A phenylalanine on one of the target's loops offers a binder a broad aromatic face, not far from a helix lined with leucines and positively charged side chains. The target is an M67 family metallopeptidase from a Deltaproteobacteria bacterium, possibly a single domain of it, and the binder was a nanobody. Nothing was measured in a lab: every structure and every effect came from computational prediction.

Target sequence: MALDGGAVEAVRLERGALDAILAHARATHPEECCGAVVAAAGRDVVHRFTNIQGRLHAADAQAYPRDARTAYTPEPKELLAVLRAAEQPGARLAVFYHSHPRGGAYFSGEDRARALFDDEPAYPDVTYVVVSDVRTPGEARAFRWDDSARDFVEVALEIVP

Starting nanobody, numbered sequentially rather than by an antibody scheme: EVQLVESGGGTVQPGGSLRLSCEVSGTKFIMITMGWDRQAPGKQRELVATITDDGDTYYADSVKGRFAISRDKDKNTVYLEMNNLKPEDTAVYYCDVFLLGRGGSFGKLSWGQGTQVTVSS

A model of the two together, with the target as the first chain:
């Protein structure tokens, strides 16, 4: 997919952060993992979230028809702590990530639908990184909301030392 | 679009009590947590209290024992009972809600426009 040259830049991610994300995916297999990266003081800090989707599915399968093997929902207390930390001066919520334990690192129609509230992105400035650990080495791809396209578009993911 | 309407703010003397309410509409989303933040003049917004949909609560240390959060799921409303109010409790109080789309997701945090609480003689 071609990037809009005026709207979207490549997303930088430290090798150590990517390795931590892939390790999280492997540790959570066969369930999806989820988490965030906060950029602070020139460093990427990875925060793992507990995926509560299995609990939601068990409590109400009609409201949550997928379990944690095909969907994710971060534990709200953990997510809120990260959102507040990212509001501190010098910090930025850079990435939300999740894993696909049974497929490639694409941004599915389901991933898109879950990122929107009333057709608006919940986090328009955050990069979504999807990882897959089906193959070795693991695959990672990055996606961002593009307001002119009114859709998520793939962006270049630059891995830095 | 979700709407959050806060009410119950006002001016009280030290030692007084107030009860804040926040009604949330636009209800096709699941409200996983509801809560209150506050912002005093010249200070950063701080978390005051939260309540989860299964009843777990959290309170900032500065308000423990004086404030009580509760929710009425049938009315999509969260309450903050504030007792033994002190001048340092003076702030704009913001209702917040963490919304979850059906099928799961990273959710969405939304908040209202705030209600003023002033504690002065």
């Amino acid at each position: 997919m071609a990037l809009d040259g005026g709207a979207v830049e490549a997303v930088r991610l430290e090798r150590g952060a990517l390795d931590a994300i892939l390790a999280h995916a492997r540790a959570t297999h066969p369930e999806e993992c989820c988490g965030a990266v906060v950029a602070a003081a020139g460093r990427d800090v990875v925060h793992r979230f507990t995926n509560i989707q299995g609990r939601l599915h068990a409590a109400d399968a009609q409201a949550y028809p997928r379990d944690a093997r095909t969907a994710y929902t971060p534990e709200p207390k953990e997510l809120l702590a990260v959102l507040r930390a990212a509001e501190q001066p010098g910090a930025r919520l850079a990435v939300f990530y999740h894993s696909h334990p049974r497929g490639g690192a694409y941004f599915s129609g389901e991933d898109r639908a879950r990122a929107l509230f009333d057709d608006e992105p919940a986090y328009p400035d955050v990069t979504y990184v999807v990882v897959s650990d089906v193959r070795t080495p693991g695959e990672a791809r990055a996606f961002r909301w593009d307001d002119s396209a009114r859709d998520f578009v793939e962006v270049a993911l630059e891995i830095v030392p | 679009e979700v709407q959050l309407v806060e009410s119950g703010g006002g001016t009280v003397q030290p030692g007084g009590s107030l009860r804040l309410s926040c009604e949330v509409s636009g209800t096709k989303f699941i409200m996983i947590t509801m809560g209150w933040d506050r912002q005093a003049p010249g200070k950063q917004r701080e978390l005051v209290a939260t309540i989860t949909d299964d009843g777990d609560t959290y309170y900032a240390d500065s308000v423990k024992g004086r404030f009580a959060i509760s929710r009425d799921k049938d009315k999509n409303t969260v309450y903050l009972e504030m007792n033994n109010l002190k001048p340092e409790d003076t702030a704009v109080y913001y209702c917040d809600v963490f919304l979850l789309g059906r099928g799961g997701s990273f959710g969405k945090l939304s908040w209202g426009q705030g209600t003023q609480v002033t504690v002065s003689s």

That phenylalanine is target F117. In the starting model, the binder's CDR3 made most of the contacts, reaching from F117 to the helix carrying target P76, K77, L80 and R84.

## Mutant 1: positions 103 and 106

Introduced into CDR3, G103→P and F106→L greatly improved predicted binding. G103 had hydrogen-bonded through its backbone to target R114, whereas the proline rested against target A63 and Y64. The smaller L106 gave up target C34, F49 and Y72, kept P74, F96 and Y128, and added packing and a backbone-to-backbone hydrogen bond with R114. A stiffer loop and a better-seated side chain could both have helped. Both substitutions were carried forward.

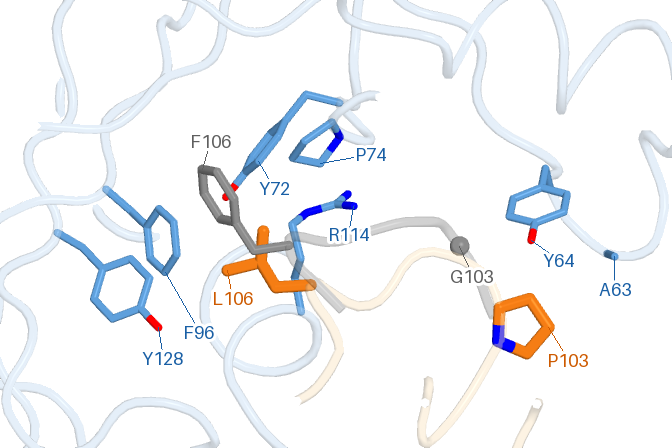
F106→L and G103→P near target Y64, P74, F96 and R114, with old side chains gray, new ones orange and target residues blue. The close-ups each come from a single predicted structure, whose polar contacts are dashed; the text follows the consensus of the predictions, so the two can differ.

## Mutant 2: position 108

K108→I in CDR3 yielded a binder predicted to grip about as firmly as the best design so far. Lysine had packed against target F117, and isoleucine touched both F117 and A122. The positive charge seemed dispensable, but the lysine stayed for now.

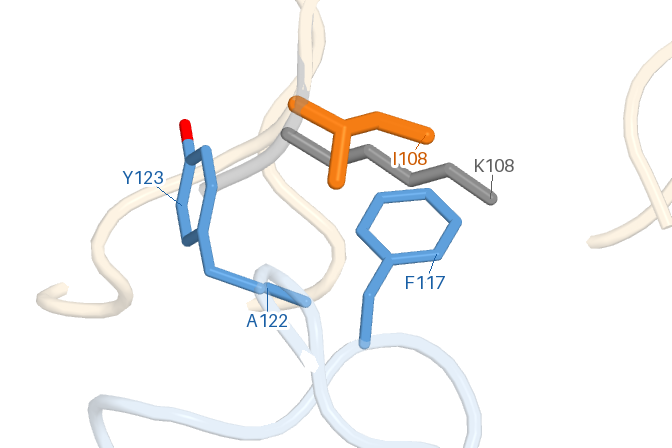
K108→I beside target F117, A122 and Y123.

## Mutant 3: CDR1 and CDR3

The binder with F29→L, L99→V, L100→I and P103→L was a weaker predicted hit. Position 29 lost its faint contact with target F117, and position 100 stopped grazing Y64. V99 and L103 kept their predecessors' partners. Such small shifts explain little, though losing proline's rigidity may have mattered.

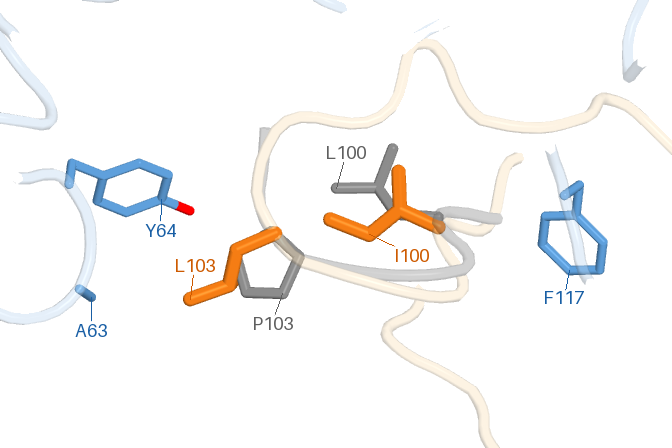
P103→L and L100→I with target A63, Y64 and F117.

## Mutant 4: position 33

With T33→I in CDR1, predicted binding came out stronger. Threonine had reached only target L80, while isoleucine also covered P76 and K77. Replacing a hydroxyl with more hydrocarbon probably suited this greasy stretch of helix. Binder D56 also regained its starting salt bridge to K77, and binder F98 returned to P76. This became the best design so far.

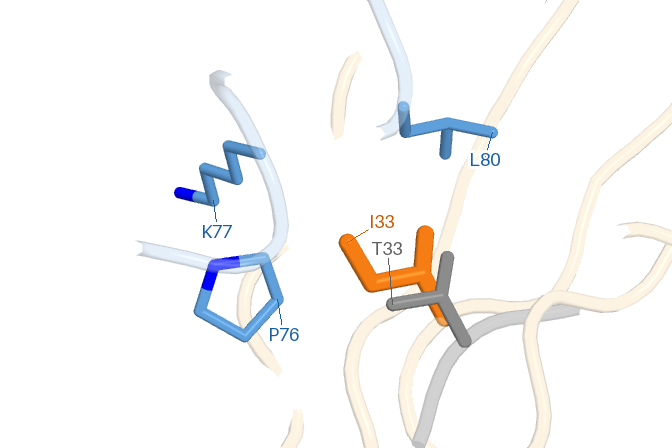
T33→I against target P76, K77 and L80.

## Mutant 5: positions 33, 98, 104 and 105

Together, I33→N, F98→D, G104→A and S105→L severely impaired predicted binding. The model could not place this binder reliably, so its contacts are unknown. I33 and F98 had covered target P76, L79, L80 and L83, where polar or charged replacements would plausibly be costly. The changes near target R114 may have contributed too.

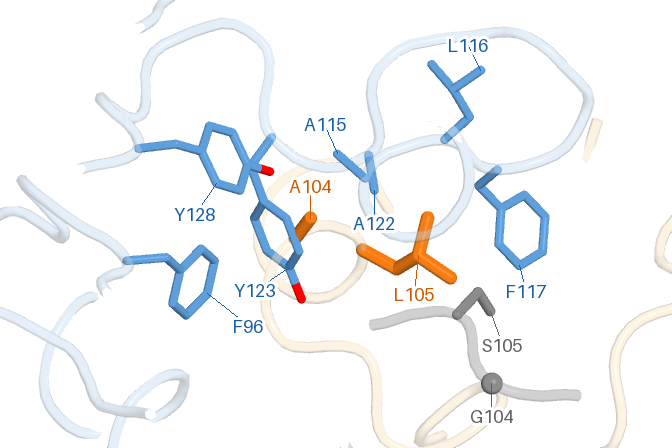
G104→A and S105→L, laid onto the earlier design's pose, near target L116, F117 and Y123.

## Mutant 6: along CDR3

F98→L, L99→W, L100→K and K108→I yielded a firmer predicted grip. L98 kept target P76 and L79 but let go of L83, and W99 set a large ring against F117. Where L100 had only brushed F117, lysine hydrogen-bonded to target Y64. I108 packed on A122 instead of F117. Binder R102 and P103 also gained hydrogen bonds to target A113 and Y64, respectively.

K108→I alone had been neutral, which hints that the other substitutions mattered more. All four were carried forward.

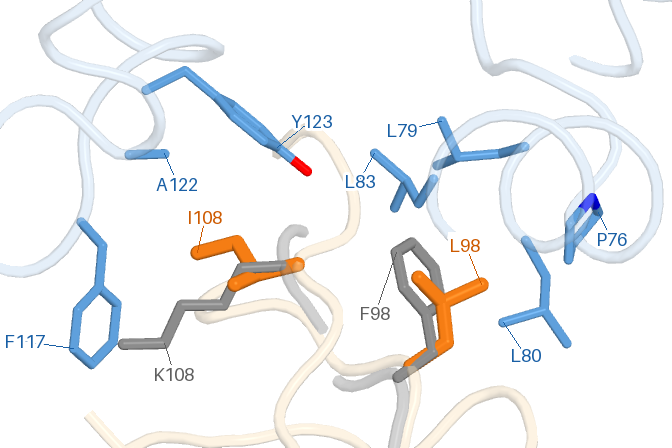
F98→L and K108→I with target P76, L79, F117 and A122.

## Mutant 7: CDR2 and the CDR3 tip

The binder with D56→S, R102→F, P103→K and G104→Q was a far weaker predicted hit. Serine could not sustain the salt bridge to target K77, and positions 102 and 103 lost their hold on A113, A63 and Y64. Q104 kept the backbone bond to R114 and added packing on Y64, apparently too little to compensate.

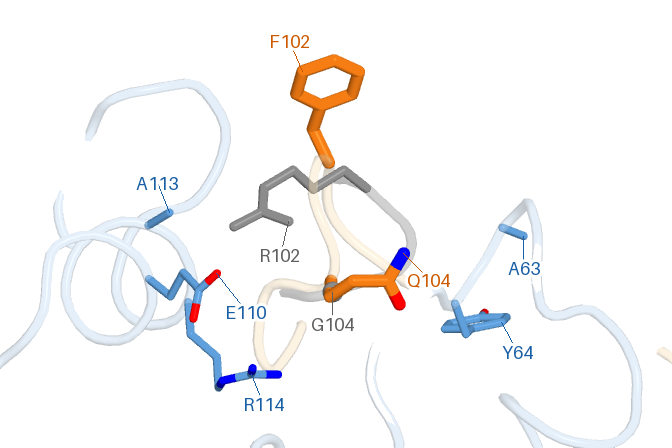
G104→Q and R102→F near target Y64, A113 and R114.

## Mutant 8: position 105

With S105→T in CDR3, predicted binding was about equal to that of the best design so far. Both residues merely skimmed target A113, R114 and L116, so the extra methyl group seemed to find little to do. Serine stayed.

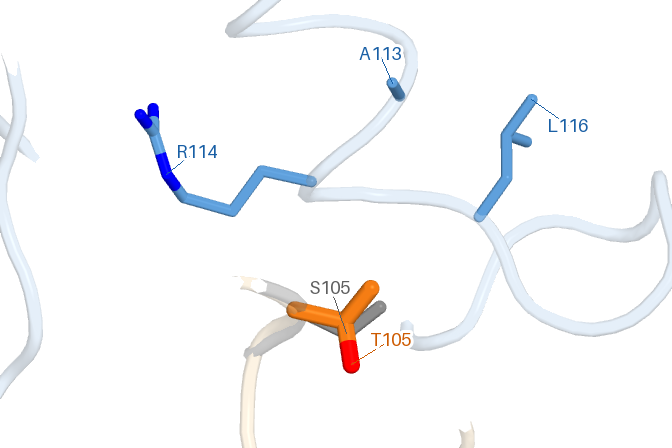
S105→T beside target A113, R114 and L116.

## Mutant 9: positions 102 and 103

Introducing R102→V and P103→Y impaired predicted binding. Arginine had engaged target A113, and proline had held A63 and Y64. Neither replacement made a lasting contact, suggesting that the loop tip no longer sat against the target.

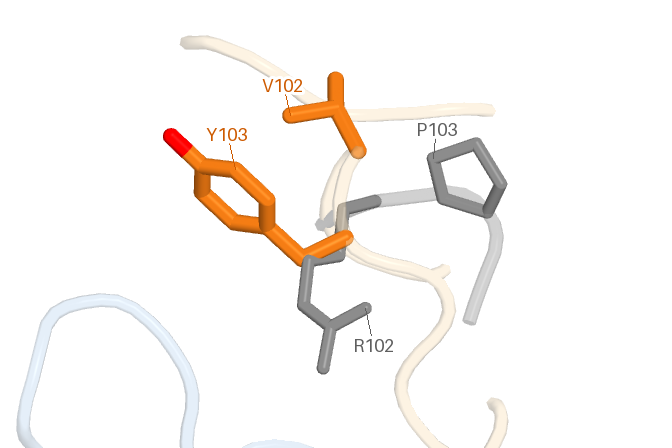
P103→Y and R102→V, with the old binder laid onto the new pose and no target residue close enough to draw.

## Mutant 10: position 102

R102→N yielded a binder expected to grip just as firmly. The shorter asparagine lost both the packing on target A113 and the hydrogen bond to its backbone, so these contacts were apparently expendable. That points toward position 103 in the previous mutant, although valine was never tested alone. Arginine was retained.

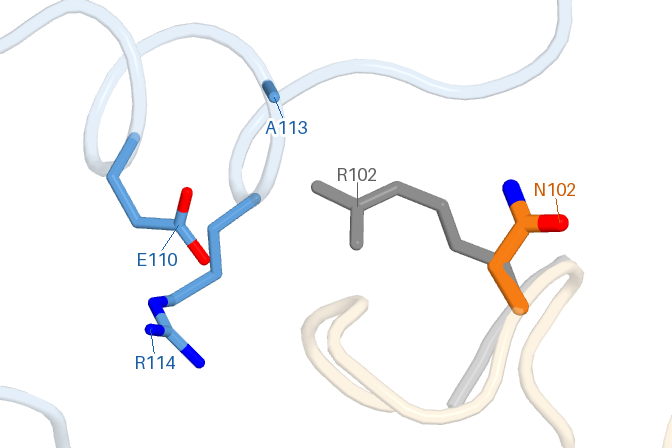
R102→N near target E110, A113 and R114.

## Mutant 11: position 108 again

The binder with I108→V was a comparable predicted hit. Isoleucine had packed against target A122, and valine touched neighboring Y123 instead. This position seemed tolerant, and isoleucine remained.

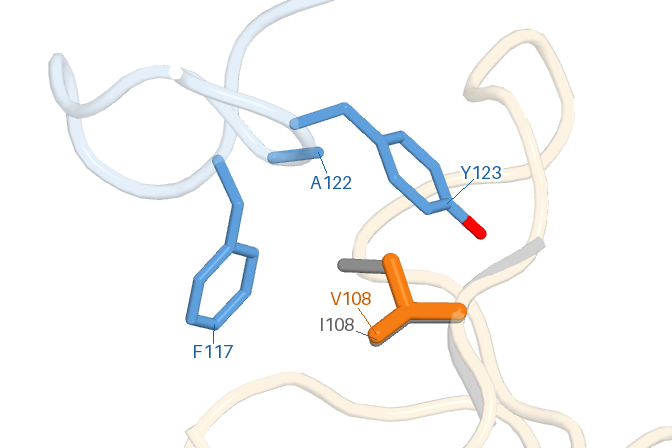
I108→V with target F117, A122 and Y123.

## Mutant 12: positions 27, 98, 99 and 109

With T27→I, L98→Y, W99→L and L109→F, predicted binding came out weaker. Position 27 in CDR1 remained peripheral. Y98 kept target P76 and L79, while F109 added R84 to its contacts with L80 and L83. However, L99 only grazed F117, and binder K100 lost its bond to target Y64. Those losses may have outweighed any benefit from larger rings on the helix.

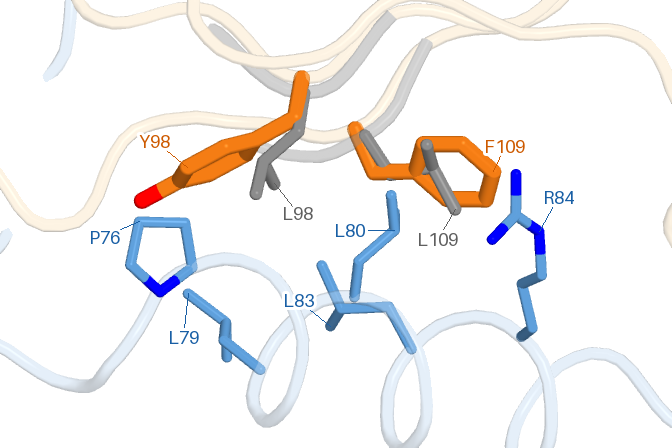
L109→F and L98→Y along target P76, L79, L80, L83 and R84.

## Mutant 13: position 101

Introduced into CDR3, G101→H had no clear effect on predicted binding. Histidine packed against target F117, which glycine had hardly reached, while binder R102 stopped packing on A113. Extra contact with F117 was not enough here, and glycine stayed.

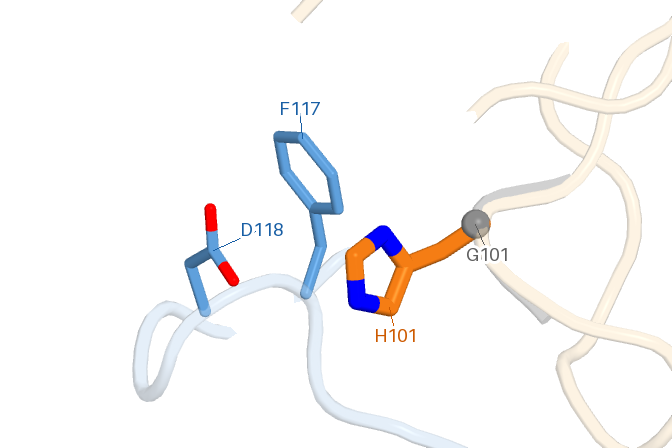
G101→H beside target F117 and D118.

## Mutant 14: position 102 again

R102→K yielded much the same predicted grip. Lysine preserved the charge but lost arginine's contacts with target A113. As with asparagine, the loss seemed to cost little, and the substitution was not adopted.

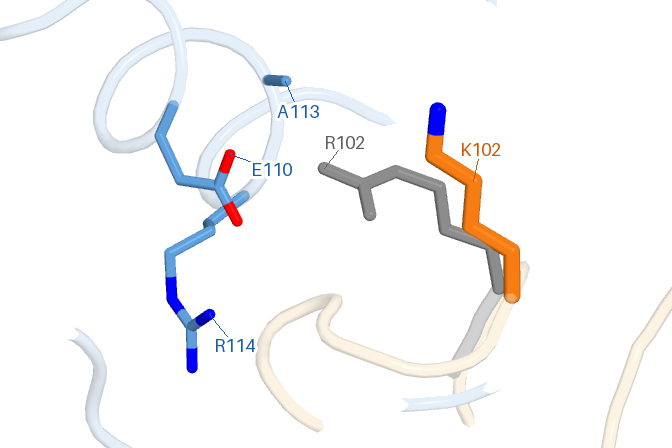
R102→K near target E110, A113 and R114.

## Mutant 15: positions 56, 102, 104 and 109

The binder with D56→N, R102→E, G104→L and L109→I was a far weaker predicted hit. Neutral asparagine lost the salt bridge to target K77, and E102 lost A113. I109 still covered L80 and L83. L104 kept the backbone bond to R114 and packed on Y64, but binder P103 lost its bond to Y64 and its packing on A63. Like mutant 7, this one removed D56's charge and enlarged G104, making both suspects without isolating either.

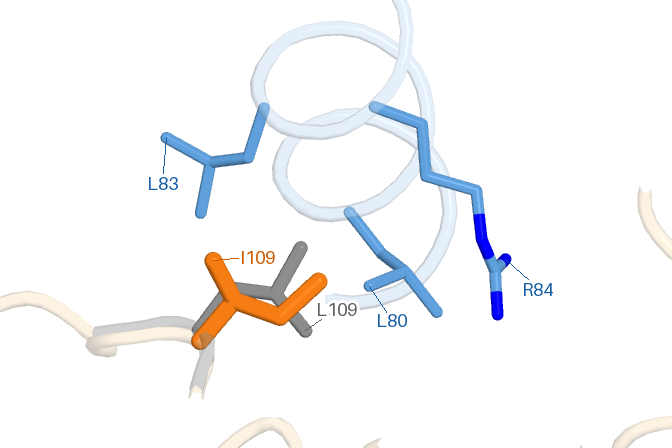
L109→I against target L80, L83 and R84.

## Mutant 16: all three CDRs

With I33→Y, T52→V, R102→W and L109→V, predicted binding came out far weaker. Y33 touched target P76 and K77 but missed L80, and V52 lost threonine's light contact with K77. W102 packed on A113 without the hydrogen bond, while V109 retained L80 and L83. The binder's D56 salt bridge and K100 hydrogen bond also disappeared. A bulky tyrosine may have unsettled the fit along the helix, though it was not tested alone.

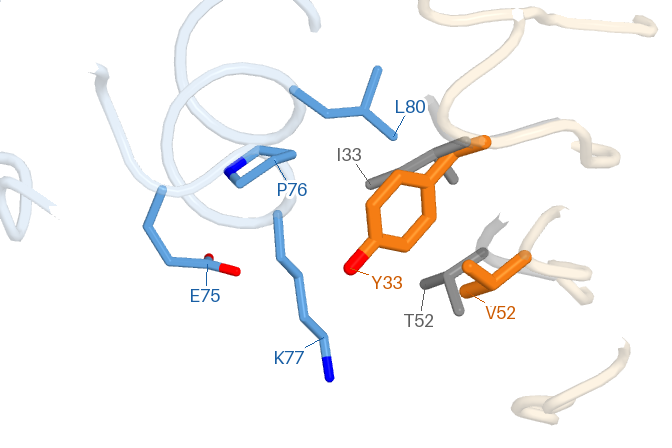
I33→Y and T52→V near target P76, K77 and L80.

## What the target wants

The best design overall was mutant 6, predicted to bind far better than the start, with a confidently modelled interface. It carried T33→I, F98→L, L99→W, L100→K, G103→P, F106→L and K108→I.

Final sequence: EVQLVESGGGTVQPGGSLRLSCEVSGTKFIMIIMGWDRQAPGKQRELVATITDDGDTYYADSVKGRFAISRDKDKNTVYLEMNNLKPEDTAVYYCDVLWKGRPGSLGILSWGQGTQVTVSS

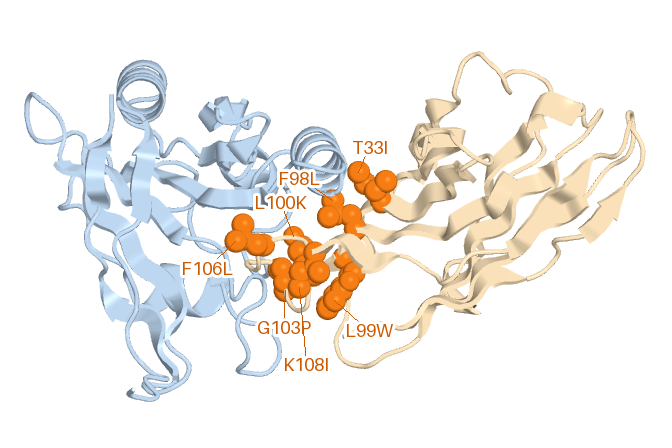
The final complex, with the target pale blue, the binder pale orange and side chains that differ from the start as orange spheres.

The predictions favor medium-sized hydrophobic side chains at binder positions 33, 98 and 109, covering target P76, L79, L80 and L83. Isoleucine at 33 has the cleanest support, having helped on its own. Acidic residues complement the helix's charges, with binder D56 pairing with target K77, and binder D37 and D96 with R84.

Elsewhere in CDR3, the favored combination puts tryptophan at 99 against target F117, lysine at 100 and proline at 103 against Y64, and leucine at 106 among P74, F96 and Y128. The backbones of binder G104, L106 and G107 bond to target R114 and Y123. Positions 101, 102, 105 and 108 tolerated the single substitutions tried.

The predictions argue against polar or bulky residues at 33, a charge at 98, neutralizing D56, and replacing P103 or G104. Each warning comes from mutants with several substitutions, so the individual costs remain uncertain.